# Fitting an antibody to a loop of a DUF982 protein

How does a binder recognize a surface where charged side chains, nonpolar side chains and exposed backbone lie close together? Each needs a different kind of partner, and any polar group that gives up water must gain something in return. The DUF982 domain-containing protein of Paracoccus litorisediminis poses this problem at a site where a proline- and valine-containing loop runs between helices bearing arginine and lysine. The binder is an antibody Fv, made of a heavy and a light variable domain.

Target sequence: MIEISWGKPLTLVVTESGDTQKISTIEQAKYWLRKRWPVVDDARQRALAAVESAMECMLPVQVARKAFENAAQSAGFRTADLA

Starting Fv: VH: EVQLVESGGGLVKPGGSLKLSCAASGFSVSSYYISWVRQTPEKRLEWVAMISVNGGRTYYPDSVKGRFTISRDNAKNTLYLQMSSLRSEDTAMYYCARVKYLNAFAYWGQGTLVTVSS VL: DIQMTQSPASQSASLGESVTITCLASQTIDEDLAWYQQKPGKSPQLLIYAADELEDGVPSRFSGSGSGTKFSFKISSLQAEDFVSYYCQQTRNISNTFGGGTKLEIK

Backbone model:
């Protein structure tokens, strides 16, 4: 199964020391939302639903990317790519 | 190293007020979801307040809503729980706890005891 | 409110045995469940989050499973330090709730 790229990677700052993680595919986004997300809030739930819908080809990838960006902001992530 | 140290517990009469503090080190209190969780004499664990990142939405269960207020002071790297209209069922050990992943509390303080008694 | 029903409330077992503790959620919480250990006089310690993800530093004899409404926590090959209390927590929402706890006692 081929992972679905969503264009330019989103870069998240994932530690206090400034370590980063690049998120390049819908499958990577799903993993982070499901297993490594700081909080379960409404924005995270909407992003997970959007990512899953995009994986089923029921939603444009860029809509899922926007939902993921909103969830990252709500969870407190900092990144140059979210501005 | 992440540390959380609670203080401000004590004996208070029903209807009274008390303000708890949680001094944090090893992380910035503005960067994480942080919560107050209490443990009753019957050993039940109950979540009682949470504050989100940065300018902080606050969340409470119905049992304490309107009586408890969570807040933080970023300059002191400290969280607070302002409790008012205290009842005997609020008697508990109060813990400050920080979320790591998915609303699970990976870091806890040692707790501070609140006793509400006539 | 999502209620968590944890069973049993207490359990006796011998060193080297395995035990299983169960939590039932009043509605589906997918995999959003955590397990905690609490030693007497200490604060709770996270063992498992997301139903089956071991927290860093937790021995592999601890495991979790389940999804939806029924969840299990297993300790394989019980050691002396394991005879303490355990709690589940639903983490589906910011408004989280704990099970009633299970005290594990040495036979």
């Amino acid at each position: 199964m081929i992972e679905i790229s969503w264009g330019k990677p989103l870069t998240l700052v994932v530690t206090e020391s400034g370590d980063t993680q690049k998120i390049s595919t819908i499958e990577q986004a799903k993993y982070w939302l499901r297993k490594r997300w700081p909080v379960v809030d409404d924005a995270r739930q909407r992003a997970l639903a959007a990512v899953e819908s995009a994986m089923e080809c029921m939603l444009p990838v860029q809509v899922a990317r926007k939902a993921f960006e909103n969830a990252a902001q709500s969870a407190g992530f900092r990144t140059a790519d979210l501005a | 190293e992440v540390q959380l140290v609670e203080s401000g517990g004590g004996l208070v009469k029903p209807g009274g007020s008390l303000k708890l503090s949680c001094a944090a080190s090893g992380f910035s209190v503005s960067s994480y979801y942080i919560s107050w969780v209490r443990q009753t004499p019957e050993k039940r664990l109950e979540w009682v307040a949470m504050i989100s990142v940065n300018g902080g939405r606050t969340y409470y269960p119905d049992s304490v809503k309107g009586r408890f207020t969570i807040s933080r002071d970023n300059a002191k790297n400290t969280l607070y729980l302002q409790m008012s209209s205290l009842r005997s069922e609020d008697t508990a050990m109060y813990y400050c706890a920080r979320v790591k992943y998915l609303n699970a509390f990976a870091y806890w303080g040692q707790g501070t005891l609140v006793t509400v008694s006539s | 409110d999502i209620q968590m029903t944890q069973s049993p409330a207490s359990q006796s077992a011998s060193l080297g045995e395995s035990v299983t503790i169960t939590c039932l959620a009043s509605q589906t919480i997918d995999e959003d469940l955590a397990w905690y250990q609490q030693k007497p006089g200490k604060s709770p310690q996270l063992l498992i989050y997301a139903a089956d993800e071991l927290e860093d530093g937790v021995p592999s004899r601890f495991s979790g499973s389940g999804s939806g409404t029924k969840f299990s926590f297993k300790i394989s090959s019980l050691q002396a330090e394991d005879f303490v209390s355990y709690y589940c927590q639903q983490t589906r929402n910011i408004s989280n709730t704990f099970g009633g706890g299970t005290k594990l006692e040495i036979k």

All structures here are predictions, and every verdict on binding is computed from them, not measured. Antibody residues carry the prefix H: or L: for the heavy or light chain, and target residues have no prefix. Numbering runs sequentially along each chain and follows no antibody convention.

In the starting model, CDR-H3 lies along the target segment from R34 to V40. CDR-H1 reaches E16 and V39, CDR-H2 rests on A75 and G76, and acidic light-chain residues pair with R34 and K35. Each design is built from the best design so far and compared with it.

## The light chain beside V40

The first design carries L:D32->L in CDR-L1, where the aspartate only grazes R44. Predicted binding is stronger, and the mutation is carried forward. The leucine settles against V40, and hydrogen bonds appear elsewhere, between the backbones of H:N103 and P38 and from L:Y49 to the backbone of K35. Probably a nonpolar side chain is a better neighbor for the valine than a carboxylate that never forms a proper salt bridge.

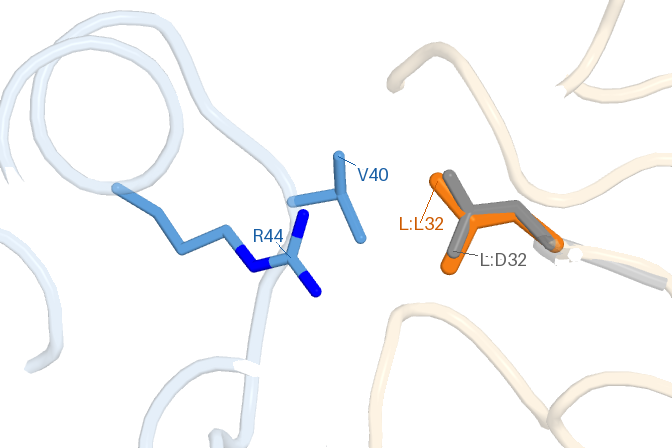
L:D32->L beside V40 and R44, with the old side chain in gray, the new one in orange and target residues in blue. Here and below, any dashes link polar atoms that lie close in one sampled model; the text goes by what most predictions agree on, which may be fewer bonds.

## CDR-H3 and its neighbors along the central loop

H:L102->N changes a CDR-H3 leucine whose side chain lies against K35, W37 and V40 while its backbone hydrogen-bonds to those of W37 and P38. This design is disfavored by the calculation. Asparagine keeps the backbone bonds and the V40 contact, and adds a hydrogen bond to the backbone of R34. However, packing with K35 and W37 is lost, as is the bond from L:Y49 to K35. The added polar contact apparently cannot repay the missing nonpolar surface.

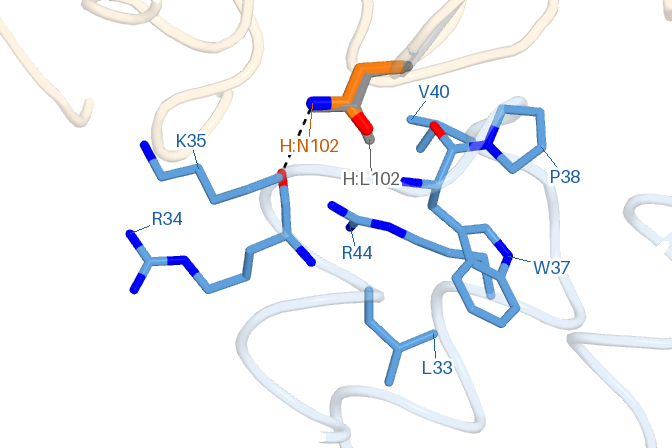
H:L102->N among R34, K35, W37, P38 and V40.

Next door, H:N103->R replaces an asparagine that pairs backbone to backbone with P38, touches V39 and V40, and hydrogen-bonds to the V40 backbone. Computed binding goes down sharply. Arginine holds on to V40 but loses V39, and neither it nor H:L102 now bonds to P38. H:V53 also leaves G76. A new salt bridge from L:E31 to R44 and a bond from the L:A50 backbone to K35 do not compensate. The long side chain likely pushes CDR-H3 out of its close fit with the loop.

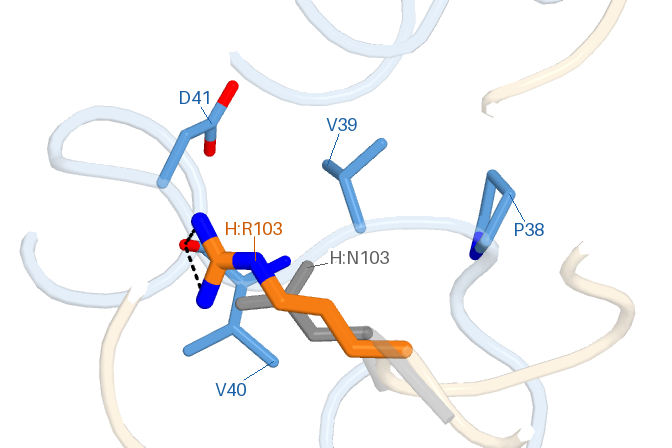
H:N103->R with P38, V39, V40 and D41.

The design H:V99->S/L:L32->I alters a CDR-H3 valine resting on P38 and the CDR-L1 leucine resting on V40. It is inferior by the score. Serine hydrogen-bonds to the P38 backbone and isoleucine still meets V40, but H:N103 loses its packing and hydrogen bond with V40, and H:L102 slips off K35. Either the lost nonpolar contact with proline or the different branching of isoleucine could unsettle CDR-H3, and this design cannot separate the two.

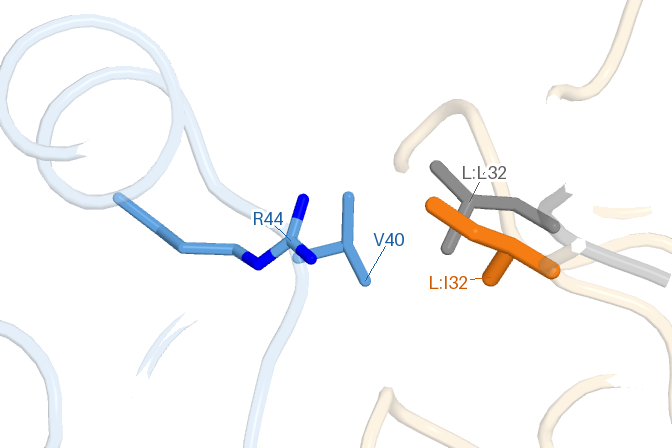
The L:L32->I mutation next to V40 and R44.

In L:E31->D/L:N96->T, the CDR-L1 glutamate makes only marginal contact with R34 in the best design so far, and the CDR-L3 asparagine has no consistent target partner. Predicted binding is about the same, and neither mutation is kept. The aspartate forms salt bridges with R34 and K35, while the threonine finds no partner either. Salt bridges near solvent often return little more than the cost of shedding water, which may be the case here.

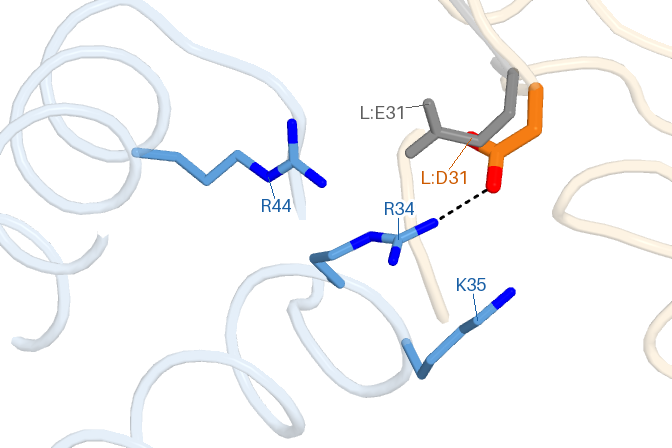
L:E31->D near R34, K35 and R44.

H:N103->D puts a carboxylate of nearly the same shape in place of the amide lying along P38, V39 and V40. The calculation disfavors it. Aspartate makes the same contacts as asparagine, so these do not explain the result. One possibility is that a full charge is costly to bury beside two valines, even on a target with basic residues nearby.

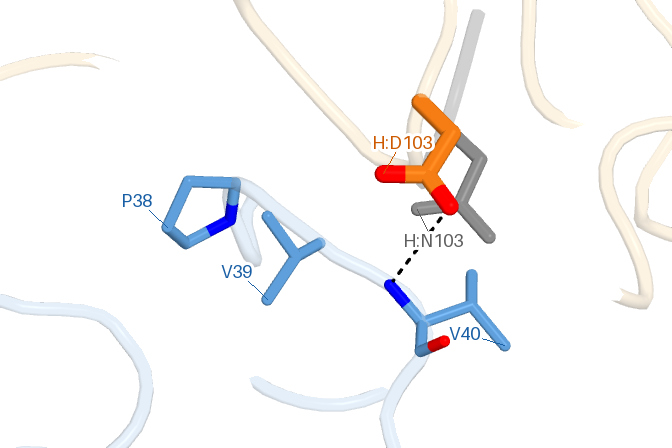
H:N103->D alongside P38, V39 and V40.

H:Y101->L/L:D30->E changes the CDR-H3 tyrosine that leans on R36 and a CDR-L1 aspartate with no lasting target contact. Computed binding is essentially unchanged, and the pair is not retained. Leucine also leans on R36, and the glutamate remains unengaged. K35 loses its backbone bond with L:Y49 and its packing with L:E53. Unless the mutations offset each other, R36 seems not to require an aromatic partner.

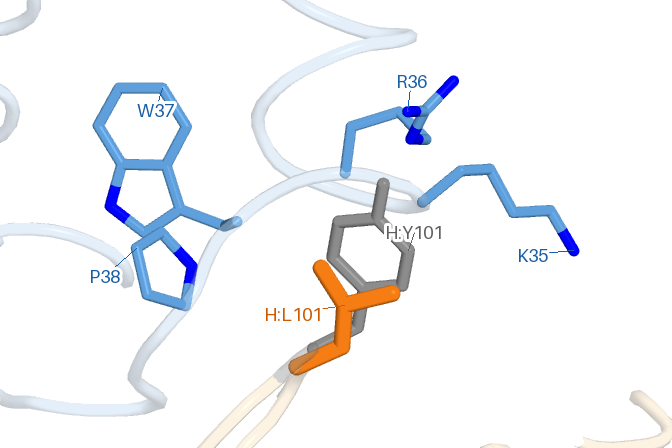
H:Y101->L with K35, R36, W37 and P38.

With H:L102->E, an acid replaces the leucine that sits among K35, W37 and V40 and bonds to the loop backbone. Predicted binding is far weaker. The model no longer places the antibody on the target reliably, so no new contacts can be described. Although R34 and K35 are close, this position probably lies against nonpolar atoms, including the hydrocarbon stem of the lysine, where a carboxylate would be poorly solvated.

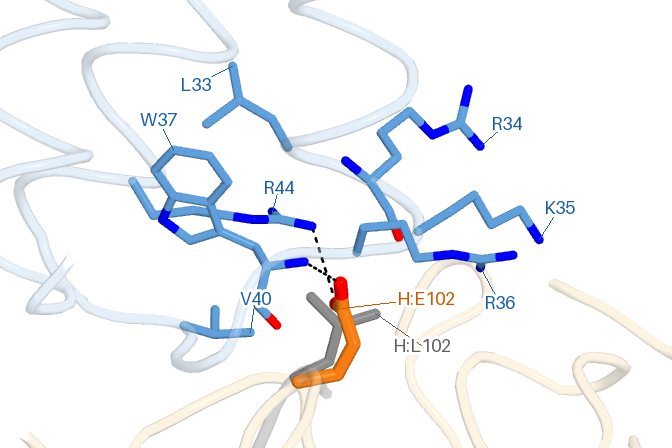
H:L102->E shown with R34, K35, W37, V40 and R44.

L:D30->R reverses the charge of the CDR-L1 aspartate that has no regular target partner. Computed binding goes down. The arginine merely brushes Q45, and that contact offers no clear explanation. Since glutamate was tolerated here in a paired design, longer-range repulsion from the target's basic side chains is a plausible cause.

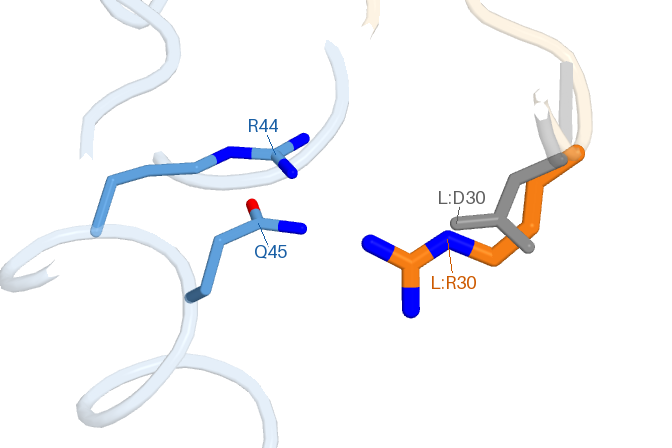
L:D30->R near R44 and Q45.

H:Y101->F/H:L102->Q changes both the tyrosine on R36 and the leucine on K35, W37 and V40. The design is far inferior by the score. Phenylalanine stays on R36. Glutamine keeps the backbone pairing and the V40 contact, and adds hydrogen bonds to R44 and the R34 backbone, but it gives up packing with K35 and W37. The bond from L:Y49 to K35 also disappears. The resemblance to H:L102->N suggests that polarity at this position is again costly, although a contribution from the phenylalanine cannot be excluded.

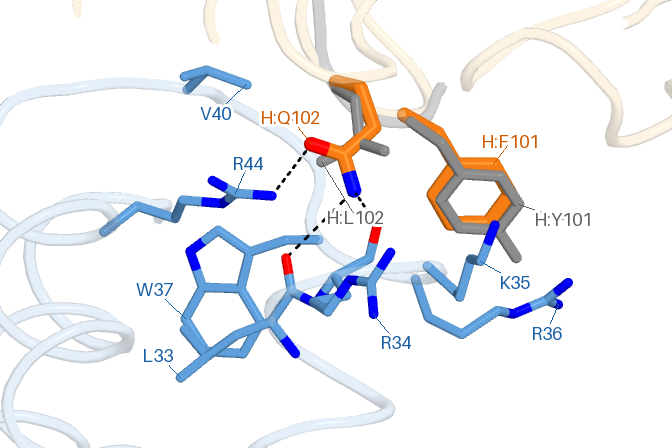
H:Y101->F/H:L102->Q among R34, K35, R36, W37, V40 and R44.

## The heavy-chain edge at E16 and G76

H:S28->L enlarges a CDR-H1 serine that lies just within reach of E16. The calculation has no real preference between the two, so serine stays. Leucine touches E16 just as lightly, and presumably its extra nonpolar surface finds nothing to cover.

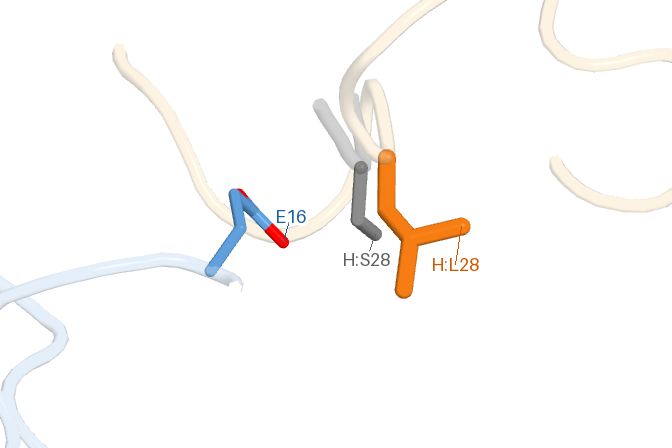
H:S28->L beside E16.

In CDR-H2, H:V53->A/H:N54->R shortens a valine that contacts A75 and G76 and replaces an asparagine that has no stable contact with the target. This design is favored by the calculation and becomes the best design so far, with both mutations retained. Alanine largely withdraws from A75 and G76, while arginine lies along G76 and R78 and hydrogen-bonds to the G76 backbone. Elsewhere, H:Y33 gains contact with A75 and L:I94 with V39, although H:L102 loses its packing with K35.

The new arginine sits close to the like charge of R78, so its packing and hydrogen bond may outweigh the repulsion. The smaller alanine may also let neighboring residues move closer. Neither mutation is tested alone.

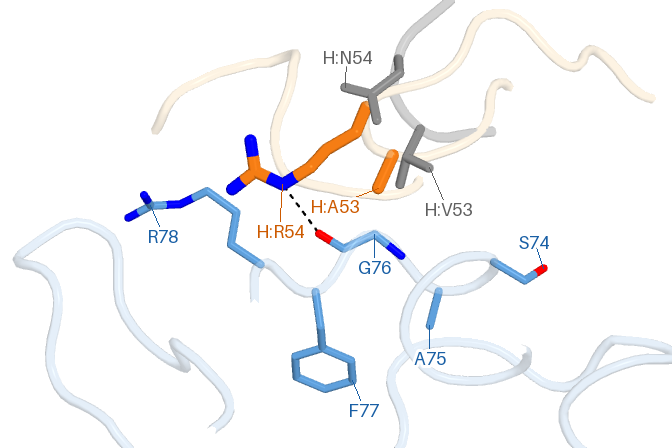
H:V53->A/H:N54->R along the target segment from S74 to R78.

H:R54->Y then exchanges that arginine, with its hydrogen bond to G76 and its packing against G76 and R78, for a neutral ring. Predicted binding is weaker. Tyrosine covers the same residues and removes the charge conflict, while H:L102 regains K35 and L:D52 forms a salt bridge with it. The bond to the G76 backbone is missing, however, which suggests that it is worth more than relief from the neighboring positive charge.

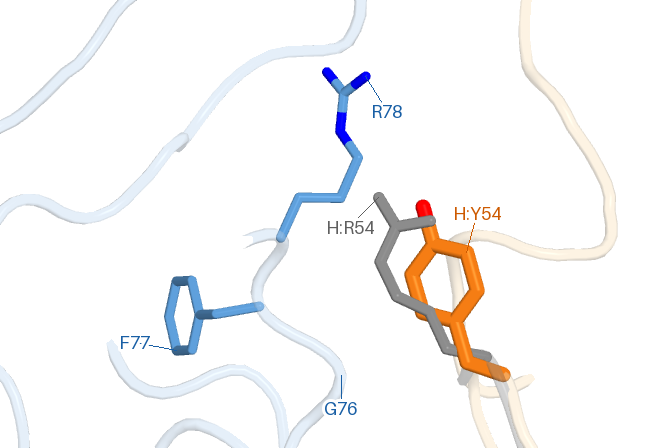
H:R54->Y with G76, F77 and R78.

## The side chains flanking V39 and V40

L:L32->P places proline where leucine meets V40. By the score, this design is inferior. Proline still touches V40, so the pattern of contacts does not account for the difference. Its compact ring may cover the valine less fully, or its restricted backbone may strain CDR-L1.

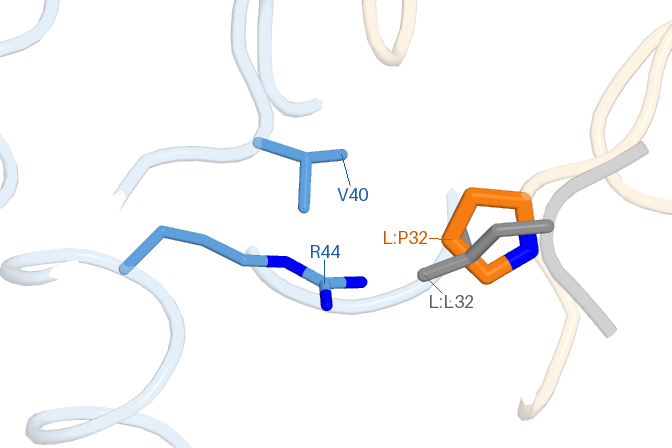
L:L32->P next to V40 and R44.

H:Y33->R replaces a CDR-H1 tyrosine that, in the best design so far, spans V39 and A75 and hydrogen-bonds to the S74 backbone. The calculation strongly disfavors the change. Arginine keeps only the V39 contact. The disturbance reaches CDR-H3, where H:L102 and H:N103 lose their backbone bonds to P38 and H:N103 leaves V39. Salt bridges from L:E31 to R44 and from L:D52 to K35, along with renewed packing of H:L102 against K35, do not make up for this. The ring probably helps seat the central loop in a way that a flexible, charged chain cannot.

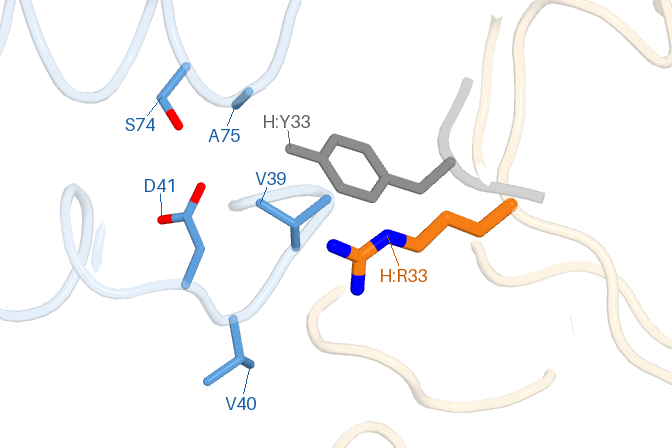
H:Y33->R among V39, V40, D41, S74 and A75.

H:Y33->S keeps a hydroxyl group but removes the ring with which tyrosine reaches V39, A75 and S74. Computed binding goes down steeply. Serine scarcely reaches V39, and L:I94 loses that valine too, though H:L102 recovers K35. Because a small neutral residue also fares badly, charge alone is unlikely to explain the arginine result. The position seems to need a broad surface that bridges two target segments.

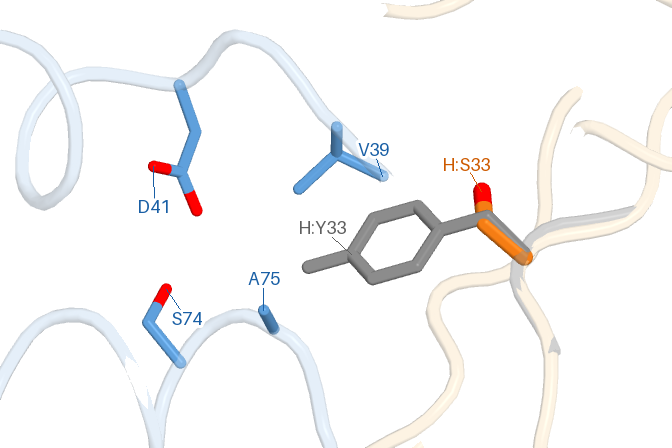
H:Y33->S with V39, D41, S74 and A75.

H:Y33->W substitutes an indole for the same tyrosine, which lies across V39 and A75 and bonds to S74. Computed binding goes up, and tryptophan is carried forward. It preserves packing with both V39 and A75 and hydrogen-bonds to the backbone of A75 instead of S74. H:S31 also comes into contact with E16. The larger ring probably fills the space between the segments more completely while still offering a hydrogen-bond donor, a reading consistent with the serine and arginine results.

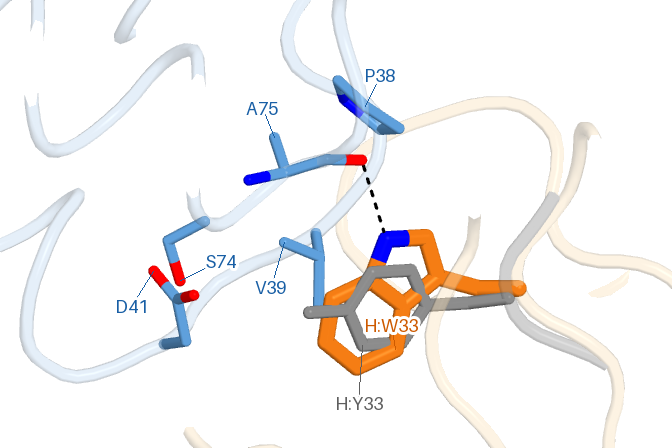
H:Y33->W among P38, V39, D41, S74 and A75.

L:L32->F introduces an aromatic ring in place of the leucine that rests on V40. Predicted binding is much weaker, and leucine stays. Phenylalanine touches R44 as well as V40, but H:L102 loses packing with R34. The ring may be too bulky for this space and may shift the target against CDR-H3. Together with aspartate and proline, it suggests that this position is sensitive to size and shape as well as polarity.

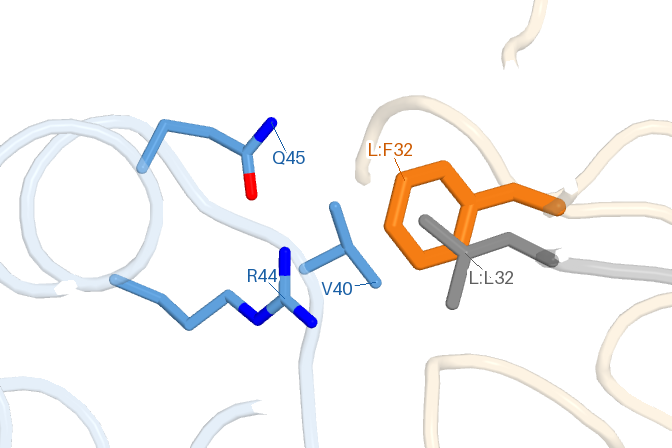
L:L32->F beside V40, R44 and Q45.

## The whole interface

The best design overall carries H:Y33->W/H:V53->A/H:N54->R/L:D32->L. Its predicted binding is far stronger than that of the starting Fv, and its interface is modelled with confidence.

Final Fv: VH: EVQLVESGGGLVKPGGSLKLSCAASGFSVSSYWISWVRQTPEKRLEWVAMISARGGRTYYPDSVKGRFTISRDNAKNTLYLQMSSLRSEDTAMYYCARVKYLNAFAYWGQGTLVTVSS VL: DIQMTQSPASQSASLGESVTITCLASQTIDELLAWYQQKPGKSPQLLIYAADELEDGVPSRFSGSGSGTKFSFKISSLQAEDFVSYYCQQTRNISNTFGGGTKLEIK

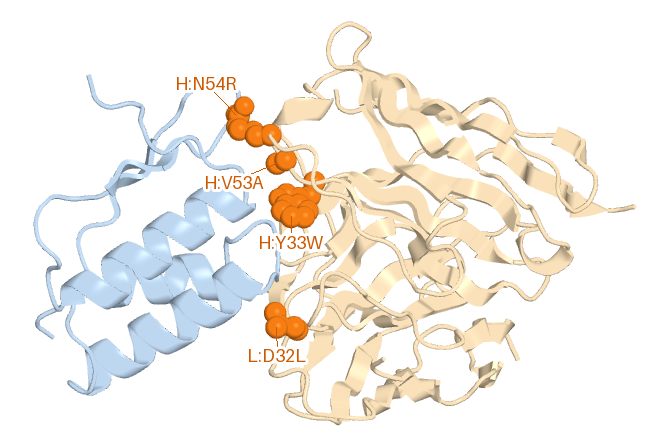
The final complex, with the target in pale blue, the antibody in pale orange and side chains that differ from the start as orange spheres.

The predictions favor a binder that pairs with the target backbone from W37 to V40 and surrounds those hydrogen bonds with close-fitting, uncharged side chains. At the center, they prefer the nonpolar H:L102 against R34, K35, W37 and V40, and the small neutral amide of H:N103 along the valines. On the flanks, they favor a large aromatic ring, H:W33, bridging V39 and A75, and a medium-sized aliphatic side chain, L:L32, on V40. In CDR-H2 they favor a long hydrogen-bond donor that reaches the G76 backbone, H:R54, here accompanied by the small H:A53.

H:S28, H:Y101 and L:E31 appear more tolerant, and added salt bridges at the rim bring no evident computed gain. The changes to avoid, according to these predictions, are polar replacements for H:L102, charge of either sign at H:N103, loss of the ring at H:W33, proline or phenylalanine at L:L32, and arginine at L:D30. For all the positive charge around this site, the calculation mainly rewards nonpolar fit and hydrogen bonds to the target's backbone.